# Shaping a nanobody against thiamine-phosphate synthase

The target was thiamine-phosphate synthase from Actinomycetes, an enzyme of vitamin B1 biosynthesis. The binding site spanned one face of a helix and a neighbouring patch rich in leucine and valine.

Target sequence: MTTAKPGLADSVDWRLYFVTDTPLAGGPERVPWFVEQAVIGGAGVVQIRDKTLPHDDFLALTKACVTANQRAYERCGRQAALVVNDRLEVAEELGLNVHMGQSDGDIREARRRLGDGLLIGLSISNQTELDAEFAAQSADVLGLSPIWDTPTKTDTEAALGLDGAATLVQQTNRRAKTVAIGGISHGNVRSVIGTGVDGICVVSAIAARPDPQQAAAELLKAWDDSSASV

Starting nanobody: EVQLVESGGGLVQPGGSLRLSCAASDYTLSSYDVGWYRQAPGKGREFVAAIMRSGKTIYADSVKGRFTISRDNSKNTVYLQMNSLRAEDTAVYYCAALVSLRTGFQYWGQGTQVTVSS

This is the structural model for those sequences.
């Protein structure tokens, strides 16, 4: 079995997927507050991402984000699927979903270690990577990235653009969930929905805002308004 | 796996009452936080009410004072008593049992239609 149990991915609200950023939050102690605020605002998925914290500090951060998700649920009945970026050992220890990039090791090994009760995400930046993934059939959700170039991240593949993303969505043919990432903000959500992705994935559009709850709510409203018009 | 079944929906006049039930066949619902959600045509799913395994209840502002969530452990059932119903309460109502706040997974029922009209 190379994918999660049937129905698990469908139980998640993919419309708004927030990825945390420790520097933009103002430090690791602030990240759980952004998680709570984003979830209250409507994020259905939150990825905990930090490339620099040592293992024990990242584990503690991740546990605090689990608690933040609980607080959001207790306040307003909202909660998110939590996803750990890269750090498979933390995902395994805490029983969390994982997201991996193309260079982050063998996704089939991640499936063996996590079992079929958790979701695995994979970054996809071109047709070749998509074709390889569907030969392996290992991921439950595909992060289609980057939609647009970002001035502060230059270590990625060439931008897909809206047409490139739409092509990858069509080729996926609903075998996995798809989320779009890279340069997405309130002003371009409508055009991203036209690609057919299941959701948008943002970092700074929430993490760099003084009111992340309101930022999440505005993004979700933009998604919902745009979906109603198509 | 937990299978949740909602019942008690129907057509009712404004100002009327309905009682929704959420039952599980394979698991004890008192071991879960259970929520009611609703979705009107063309809108996203919205929170209505929840009862925690601790017994704590929470309500959306739009239903406070009119709706009451409760749990009957002897019947393995969670109820939503809906009083003073309004046209804007028309929606499909779903119950969900929260499996884990680590993964975010919930078991969902299939929904029951509530229609408030004269």
């Amino acid at each position: 079995m190379t994918t999660a149990k049937p129905g698990l991915a469908d139980s998640v609200d993919w419309r708004l997927y927030f990825v945390t950023d420790t520097p933009l939050a103002g430090g690791p102690e602030r990240v759980p507050w952004f998680v709570e605020q984003a979830v209250i605002g409507g994020a259905g998925v939150v990825q905990i991402r930090d490339k620099t914290l040592p293992h024990d500090d990242f584990l503690a951060l991740t546990k605090a984000c689990v608690t933040a998700n609980q607080r959001a649920y207790e306040r307003c009945g909202r909660q998110a699927a939590l996803v750990v970026n890269d750090r498979l050992e933390v995902a395994e220890e805490l029983g969390l979903n994982v997201h991996m990039g193309q260079s982050d090791g063998d996704i089939r090994e991640a499936r063996r270690r996590l079992g079929d009760g958790l979701l695995i995400g994979l970054s996809i930046s071109n047709q070749t990577e998509l074709d390889a993934e569907f030969a392996a059939q290992s991921a439950d959700v595909l992060g289609l990235s980057p939609i647009w170039d970002t001035p502060t991240k230059t270590d990625t593949e060439a931008a897909l653009g809206l047409d490139g993303a739409a092509t990858l969505v069509q080729q996926t043919n609903r075998r996995a969930k798809t989320v779009a990432i890279g340069g997405i903000s309130h002003g371009n959500v409508r055009s991203v929905i036209g690609t057919g992705v299941d959701g948008i994935c943002v970092v700074s559009a929430i993490a760099a805002r003084p009111d992340p709850q309101q930022a999440a709510a505005e993004l979700l409203k933009a998604w919902d308004d745009s979906s109603a018009s198509v | 796996e937990v299978q949740l079944v909602e019942s008690g929906g129907g057509l009712v006049q404004p100002g009327g009452s309905l009682r929704l039930s959420c039952a599980a066949s394979d698991y004890t619902l008192s071991s879960y936080d259970v929520g009611w959600y609703r979705q009107a045509p063309g809108k996203g799913r919205e929170f209505v009410a929840a009862i925690m395994r601790s017994g704590k209840t929470i309500y959306a502002d739009s239903v406070k004072g009119r709706f009451t969530i409760s749990r009957d452990n002897s019947k393995n059932t969670v109820y939503l008593q809906m009083n003073s119903l309004r046209a804007e309460d028309t929606a499909v109502y779903y119950c969900a049992a929260l499996v884990s706040l680590r993964t975010g997974f919930q078991y969902w029922g299939q929904g029951t239609q509530v229609t408030v009209s004269s």

Residues are numbered sequentially along each chain, without an antibody numbering scheme. Every structure and effect on binding described here was computed rather than measured.

At the start, binder Asp33, Met52, Leu98 and Leu101 surrounded target Tyr73 on the helix. The binder's third complementarity-determining region (CDR3) continued across the site, placing Phe105 against target Leu8, Val12 and Leu119. Each variant was built from and compared with the working design, the best found up to that point.

## 1. Threonine 103 to serine

Changing binder threonine 103 to serine gave a large predicted loss. This CDR3 threonine had touched target Leu118 and hydrogen-bonded through its backbone to target Asn97. Serine lacks threonine's methyl group, which may have supported the loop, but the variant could not be placed reliably.

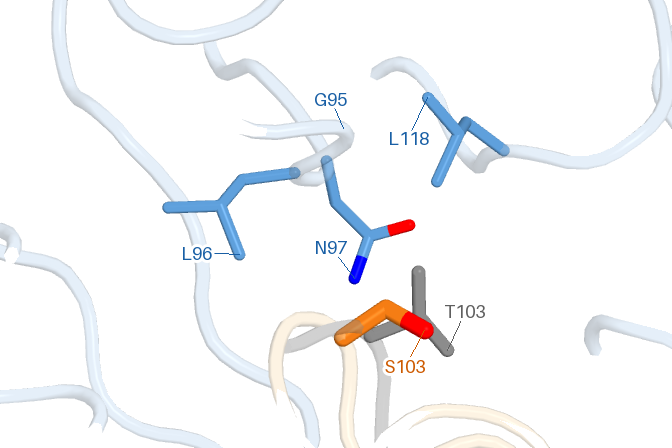
Binder Thr103 (old side chain, gray) to serine (new, orange), with target Asn97 and Leu118 (blue). The close-ups each come from a single predicted structure, whose polar contacts are dashed; the text follows the consensus of the predictions, so the two can differ.

## 2. Phenylalanine 105 to leucine

Mutating binder phenylalanine 105 to leucine led to a predicted loss. Leucine retained target Leu8 but gave up Val12 and Leu119, suggesting that it was too small to cover the hydrophobic patch. New hydrogen bonds formed to target Ser11 and Leu82, while one to Asn69 disappeared.

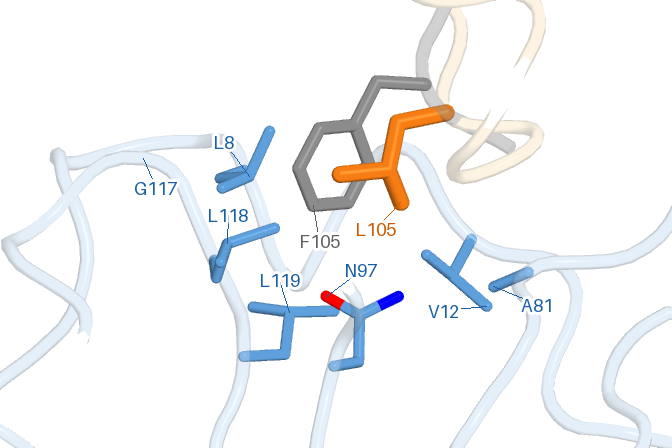
Binder Phe105 to leucine, with target Leu8, Val12 and Leu119.

## 3. Positions 101, 104 and 105

Three CDR3 mutations, leucine 101 to glycine, glycine 104 to asparagine and phenylalanine 105 to tryptophan, produced a large predicted loss. The original residues had engaged the target's helix, Gln79 and hydrophobic patch, respectively. No dependable model of the complex emerged, and no single mutation could be blamed.

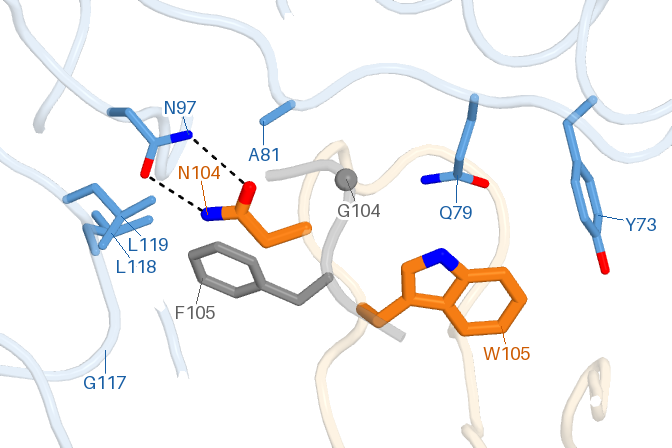
Binder Gly104 to asparagine and Phe105 to tryptophan, with target Gln79 and Leu119.

## 4. Leucine 101 to asparagine

With binder leucine 101 changed to asparagine, a loss was predicted. Leucine had rested against target Asn69, Gln70, Tyr73 and Gln79. Asparagine is similar in size but polar, and probably suited this packing role less well, although its own contacts remained uncertain.

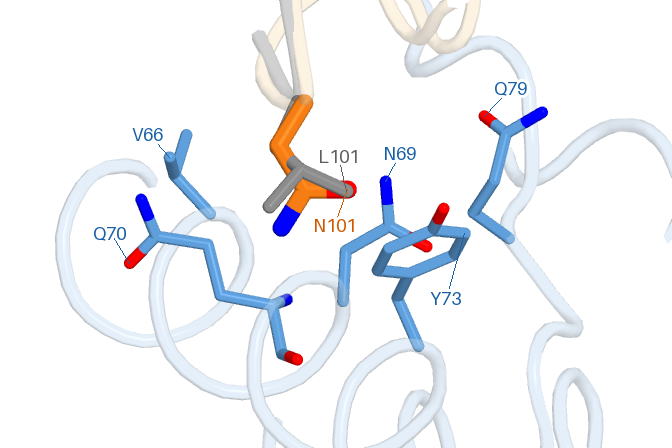
Binder Leu101 to asparagine, with target Asn69, Gln70 and Tyr73.

## 5. Leucine 101 to phenylalanine

Changing binder leucine 101 to phenylalanine brought a predicted gain, and this variant became the working design. The backbone hydrogen bond to target Asn69 survived, and the ring lay against target Gln70 and Tyr73. It acquired no new partners, so the benefit may have come from the fit of an aromatic face against the helix.

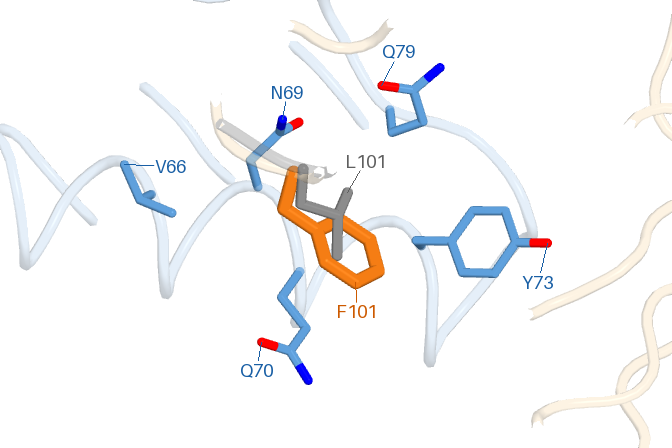
Binder Leu101 to phenylalanine, with target Asn69, Gln70 and Tyr73.

## 6. Positions 33, 98 and 101

This variant changed binder aspartate 33 to isoleucine, leucine 98 to tryptophan and phenylalanine 101 to tryptophan, with a large predicted loss. All three original residues, one in CDR1 and two in CDR3, had touched target Tyr73. The replacements may have crowded it, but there was no trustworthy structure to confirm this.

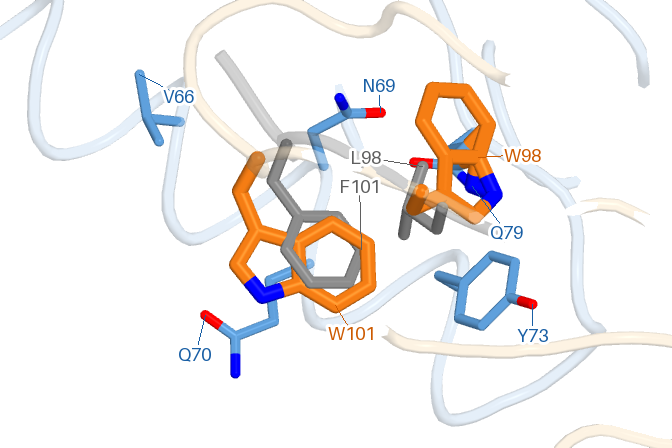
Binder Leu98 and Phe101 to tryptophan, with target Tyr73 and Gln79.

## 7. Threonine 103 to leucine

For binder threonine 103 to leucine, the predicted loss was large. Leucine reached target Leu118, but the backbone hydrogen bond to target Asn97 vanished, as did the bond between binder Gln106 and target Gln79. The added hydrophobic contact apparently could not compensate.

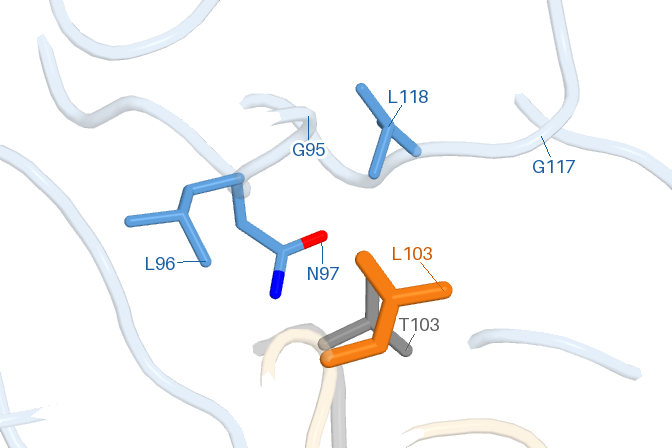
Binder Thr103 to leucine, with target Asn97 and Leu118.

## 8. Leucine 98 to phenylalanine

Mutation of binder leucine 98 to phenylalanine caused a large predicted loss. Both side chains met target Tyr73 and Gln79, so the contacts did not explain the result. Perhaps the base of CDR3 had little room for a rigid ring.

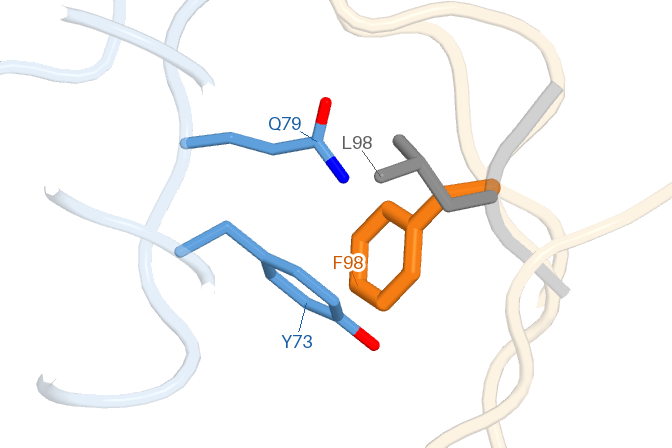
Binder Leu98 to phenylalanine, with target Tyr73 and Gln79.

## 9. Glycine 104 to lysine

Changing binder glycine 104 to lysine resulted in a large predicted loss. Glycine had hydrogen-bonded through its backbone to target Gln79, whereas the variant found no convincing binding position. The loop may have needed glycine's small size or unusual backbone freedom.

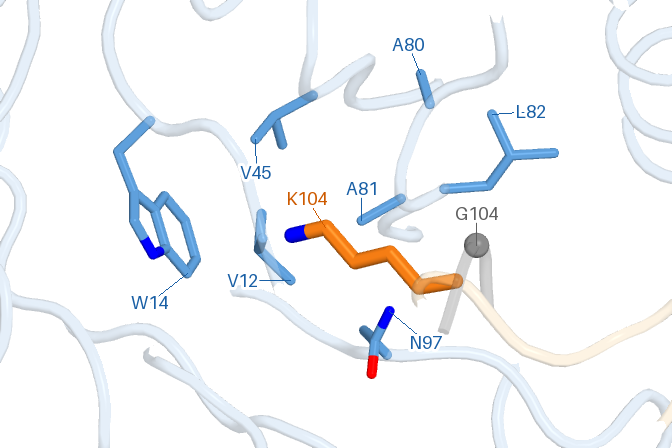
Binder Gly104 to lysine, superimposed on the earlier design's pose, with target Ala80, Ala81 and Leu82.

## 10. Positions 58, 102 and 104

Binder isoleucine 58 to leucine, arginine 102 to phenylalanine and glycine 104 to tyrosine together gave a large predicted loss. Ile58, in CDR2, had touched target Glu74 and Cys76, while Arg102 had bonded to the backbones of target Leu82 and Leu94. The new complex could not be modelled reliably. Replacing Gly104 was a plausible cause, given variant 9, but was not isolated here.

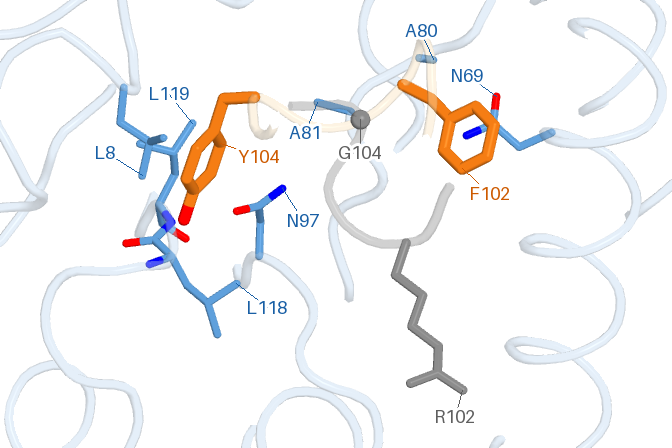
Binder Arg102 to phenylalanine and Gly104 to tyrosine, superimposed on the earlier design's pose, with target Asn69, Ala81 and Asn97.

## 11. Arginine 102 to asparagine

Mutating binder arginine 102 to asparagine yielded a predicted gain, and Asn102 joined Phe101 in the working design. Asparagine preserved the contacts with target Val66 and Leu96 and the hydrogen bond to Leu94, although the loop's bonds to target Leu82 and Asn97 disappeared. Binder Ala50 now reached target Tyr73, and binder Phe101 reached target Gln79. The shorter, neutral side chain may have let the nanobody settle more snugly.

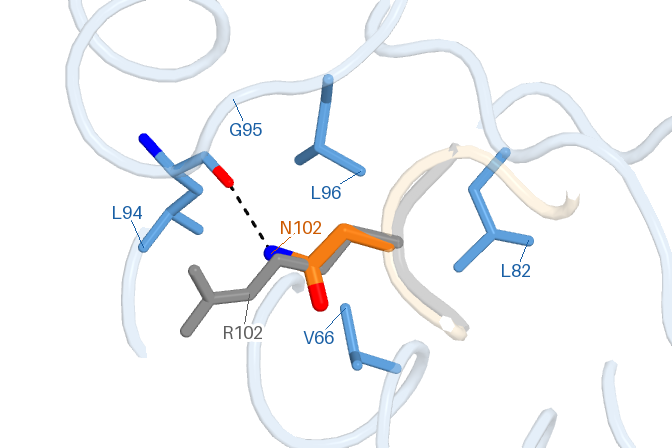
Binder Arg102 to asparagine, with target Val66, Leu94 and Leu96.

## 12. Phenylalanine 105 to arginine

When binder phenylalanine 105 was changed to arginine, a large loss was predicted. Of target Leu8, Val12 and Leu119, only Leu8 remained in contact with it. A positively charged group was probably a poor substitute for the ring on this nonpolar surface.

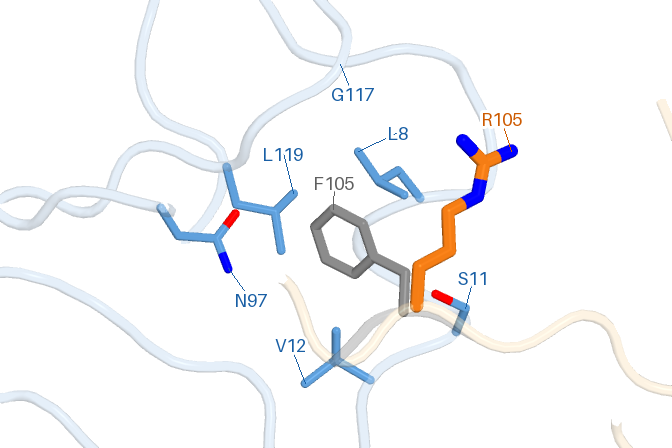
Binder Phe105 to arginine, with target Leu8, Val12 and Leu119.

## 13. Phenylalanine 101 to leucine

Returning binder phenylalanine 101 to leucine incurred a large predicted loss. Leucine kept most contacts but no longer packed against target Asn69, and binder Ala50 parted from target Tyr73. The direction agreed with variant 5, though these modest changes hardly explained the size.

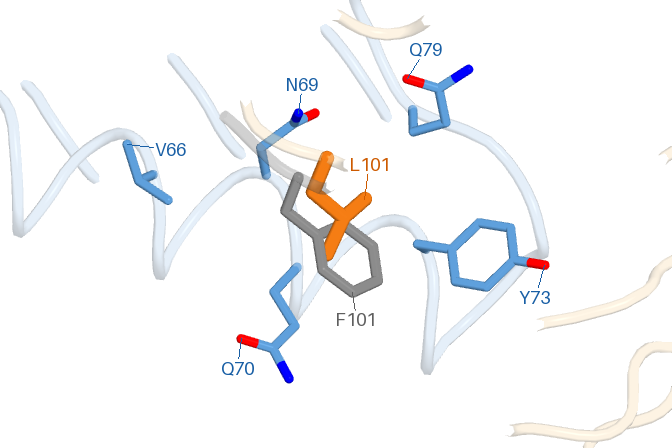
Binder Phe101 to leucine, with target Asn69, Tyr73 and Gln79.

## 14. Phenylalanine 105 to aspartate

The mutation of binder phenylalanine 105 to aspartate came out as a predicted loss. Aspartate left target Val12 and Leu119, stayed beside Leu8 and formed a salt bridge with target Lys5. The nanobody shifted and rearranged its hydrogen bonds. The charge pairing may explain why aspartate cost less than arginine.

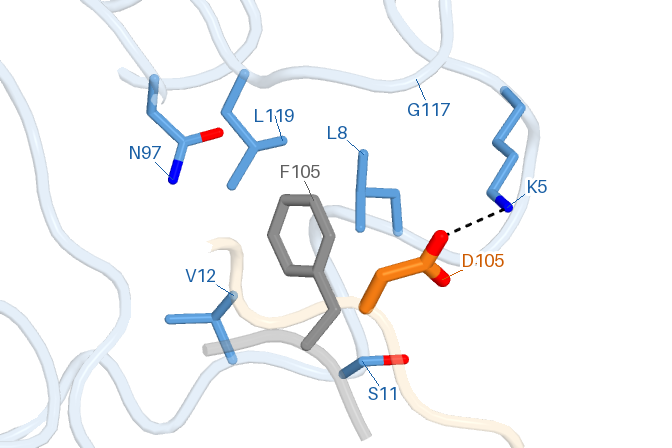
Binder Phe105 to aspartate, with target Lys5, Leu8 and Val12.

## 15. Positions 58, 101 and 105

Combining binder isoleucine 58 to valine, phenylalanine 101 to leucine and phenylalanine 105 to arginine led to a large predicted loss. Position 58 traded target Glu74 for Cys76, position 101 lost its hydrogen bond to target Asn69, and Arg105 sat near the like charge of target Lys5. The latter two mutations had each been unfavorable alone.

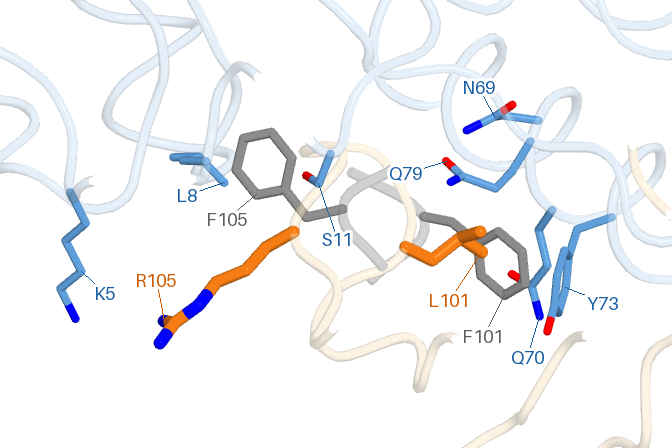
Binder Phe101 to leucine and Phe105 to arginine, with target Lys5, Leu8 and Tyr73.

## 16. Positions 35, 58 and 101

Combining binder glycine 35 to leucine, isoleucine 58 to valine and phenylalanine 101 to leucine gave a predicted gain and a new working design. In CDR1, Gly35 had only grazed target Tyr73, and leucine extended that light contact to Gly77 and Gln79. Binder Val58 met target Cys76 instead of Glu74, and binder Leu101 lacked the bond to target Asn69.

The nanobody shifted, creating hydrogen bonds from binder Asp33 to target Tyr73 and from binder Lys56 to the backbone of target Glu74. Binder Tyr37 switched its bond from target Gly77 to Gln79. This repositioning may have outweighed the removal of Phe101, but neither Leu35 nor Val58 was tested alone.

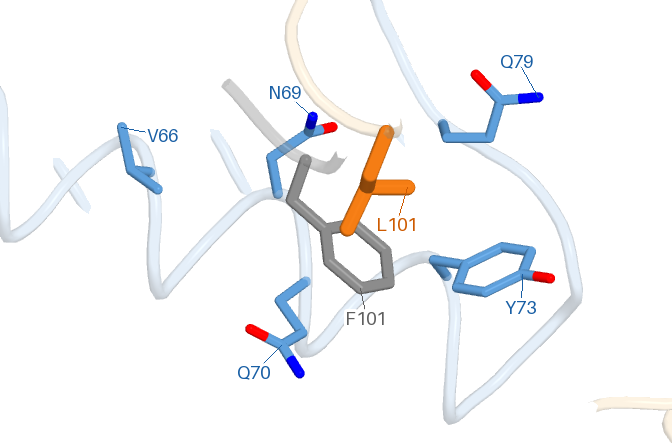
Binder Phe101 to leucine, with target Gln70, Tyr73 and Gln79.

## The final design

Variant 16 was the best overall, with a large predicted gain over the start and a confidently modelled interface. It carried Leu35, Val58 and Asn102, while position 101 had returned to leucine.

Final nanobody: EVQLVESGGGLVQPGGSLRLSCAASDYTLSSYDVLWYRQAPGKGREFVAAIMRSGKTVYADSVKGRFTISRDNSKNTVYLQMNSLRAEDTAVYYCAALVSLNTGFQYWGQGTQVTVSS

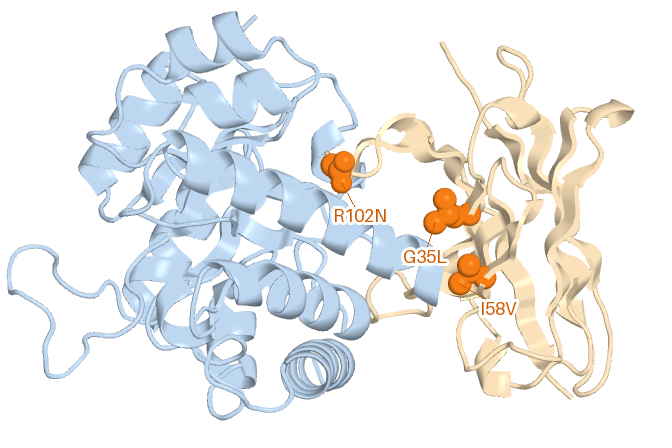
The final complex, with the target pale blue, the binder pale orange and side chains that differ from the start as orange spheres.

## What the predictions favored

The predictions favored enclosing target Tyr73 with binder Asp33, Met52, Leu98 and a hydrophobic residue at 101. Phenylalanine beat leucine at 101 in single mutations, but leucine served alongside Leu35 and Val58.

Further along CDR3, they favored neutral Asn102, which in the final model hydrogen-bonded to target Asn69 and Leu82, followed by compact Thr103 and Gly104. Phenylalanine was the best residue tried at binder position 105, although it finally lay against target Lys5 and Leu8 rather than the whole hydrophobic patch.

The binder changes they disfavored were an aromatic ring at 98, polar asparagine at 101, serine or leucine at 103, a bulky replacement for glycine 104, and a smaller or charged side chain at 105.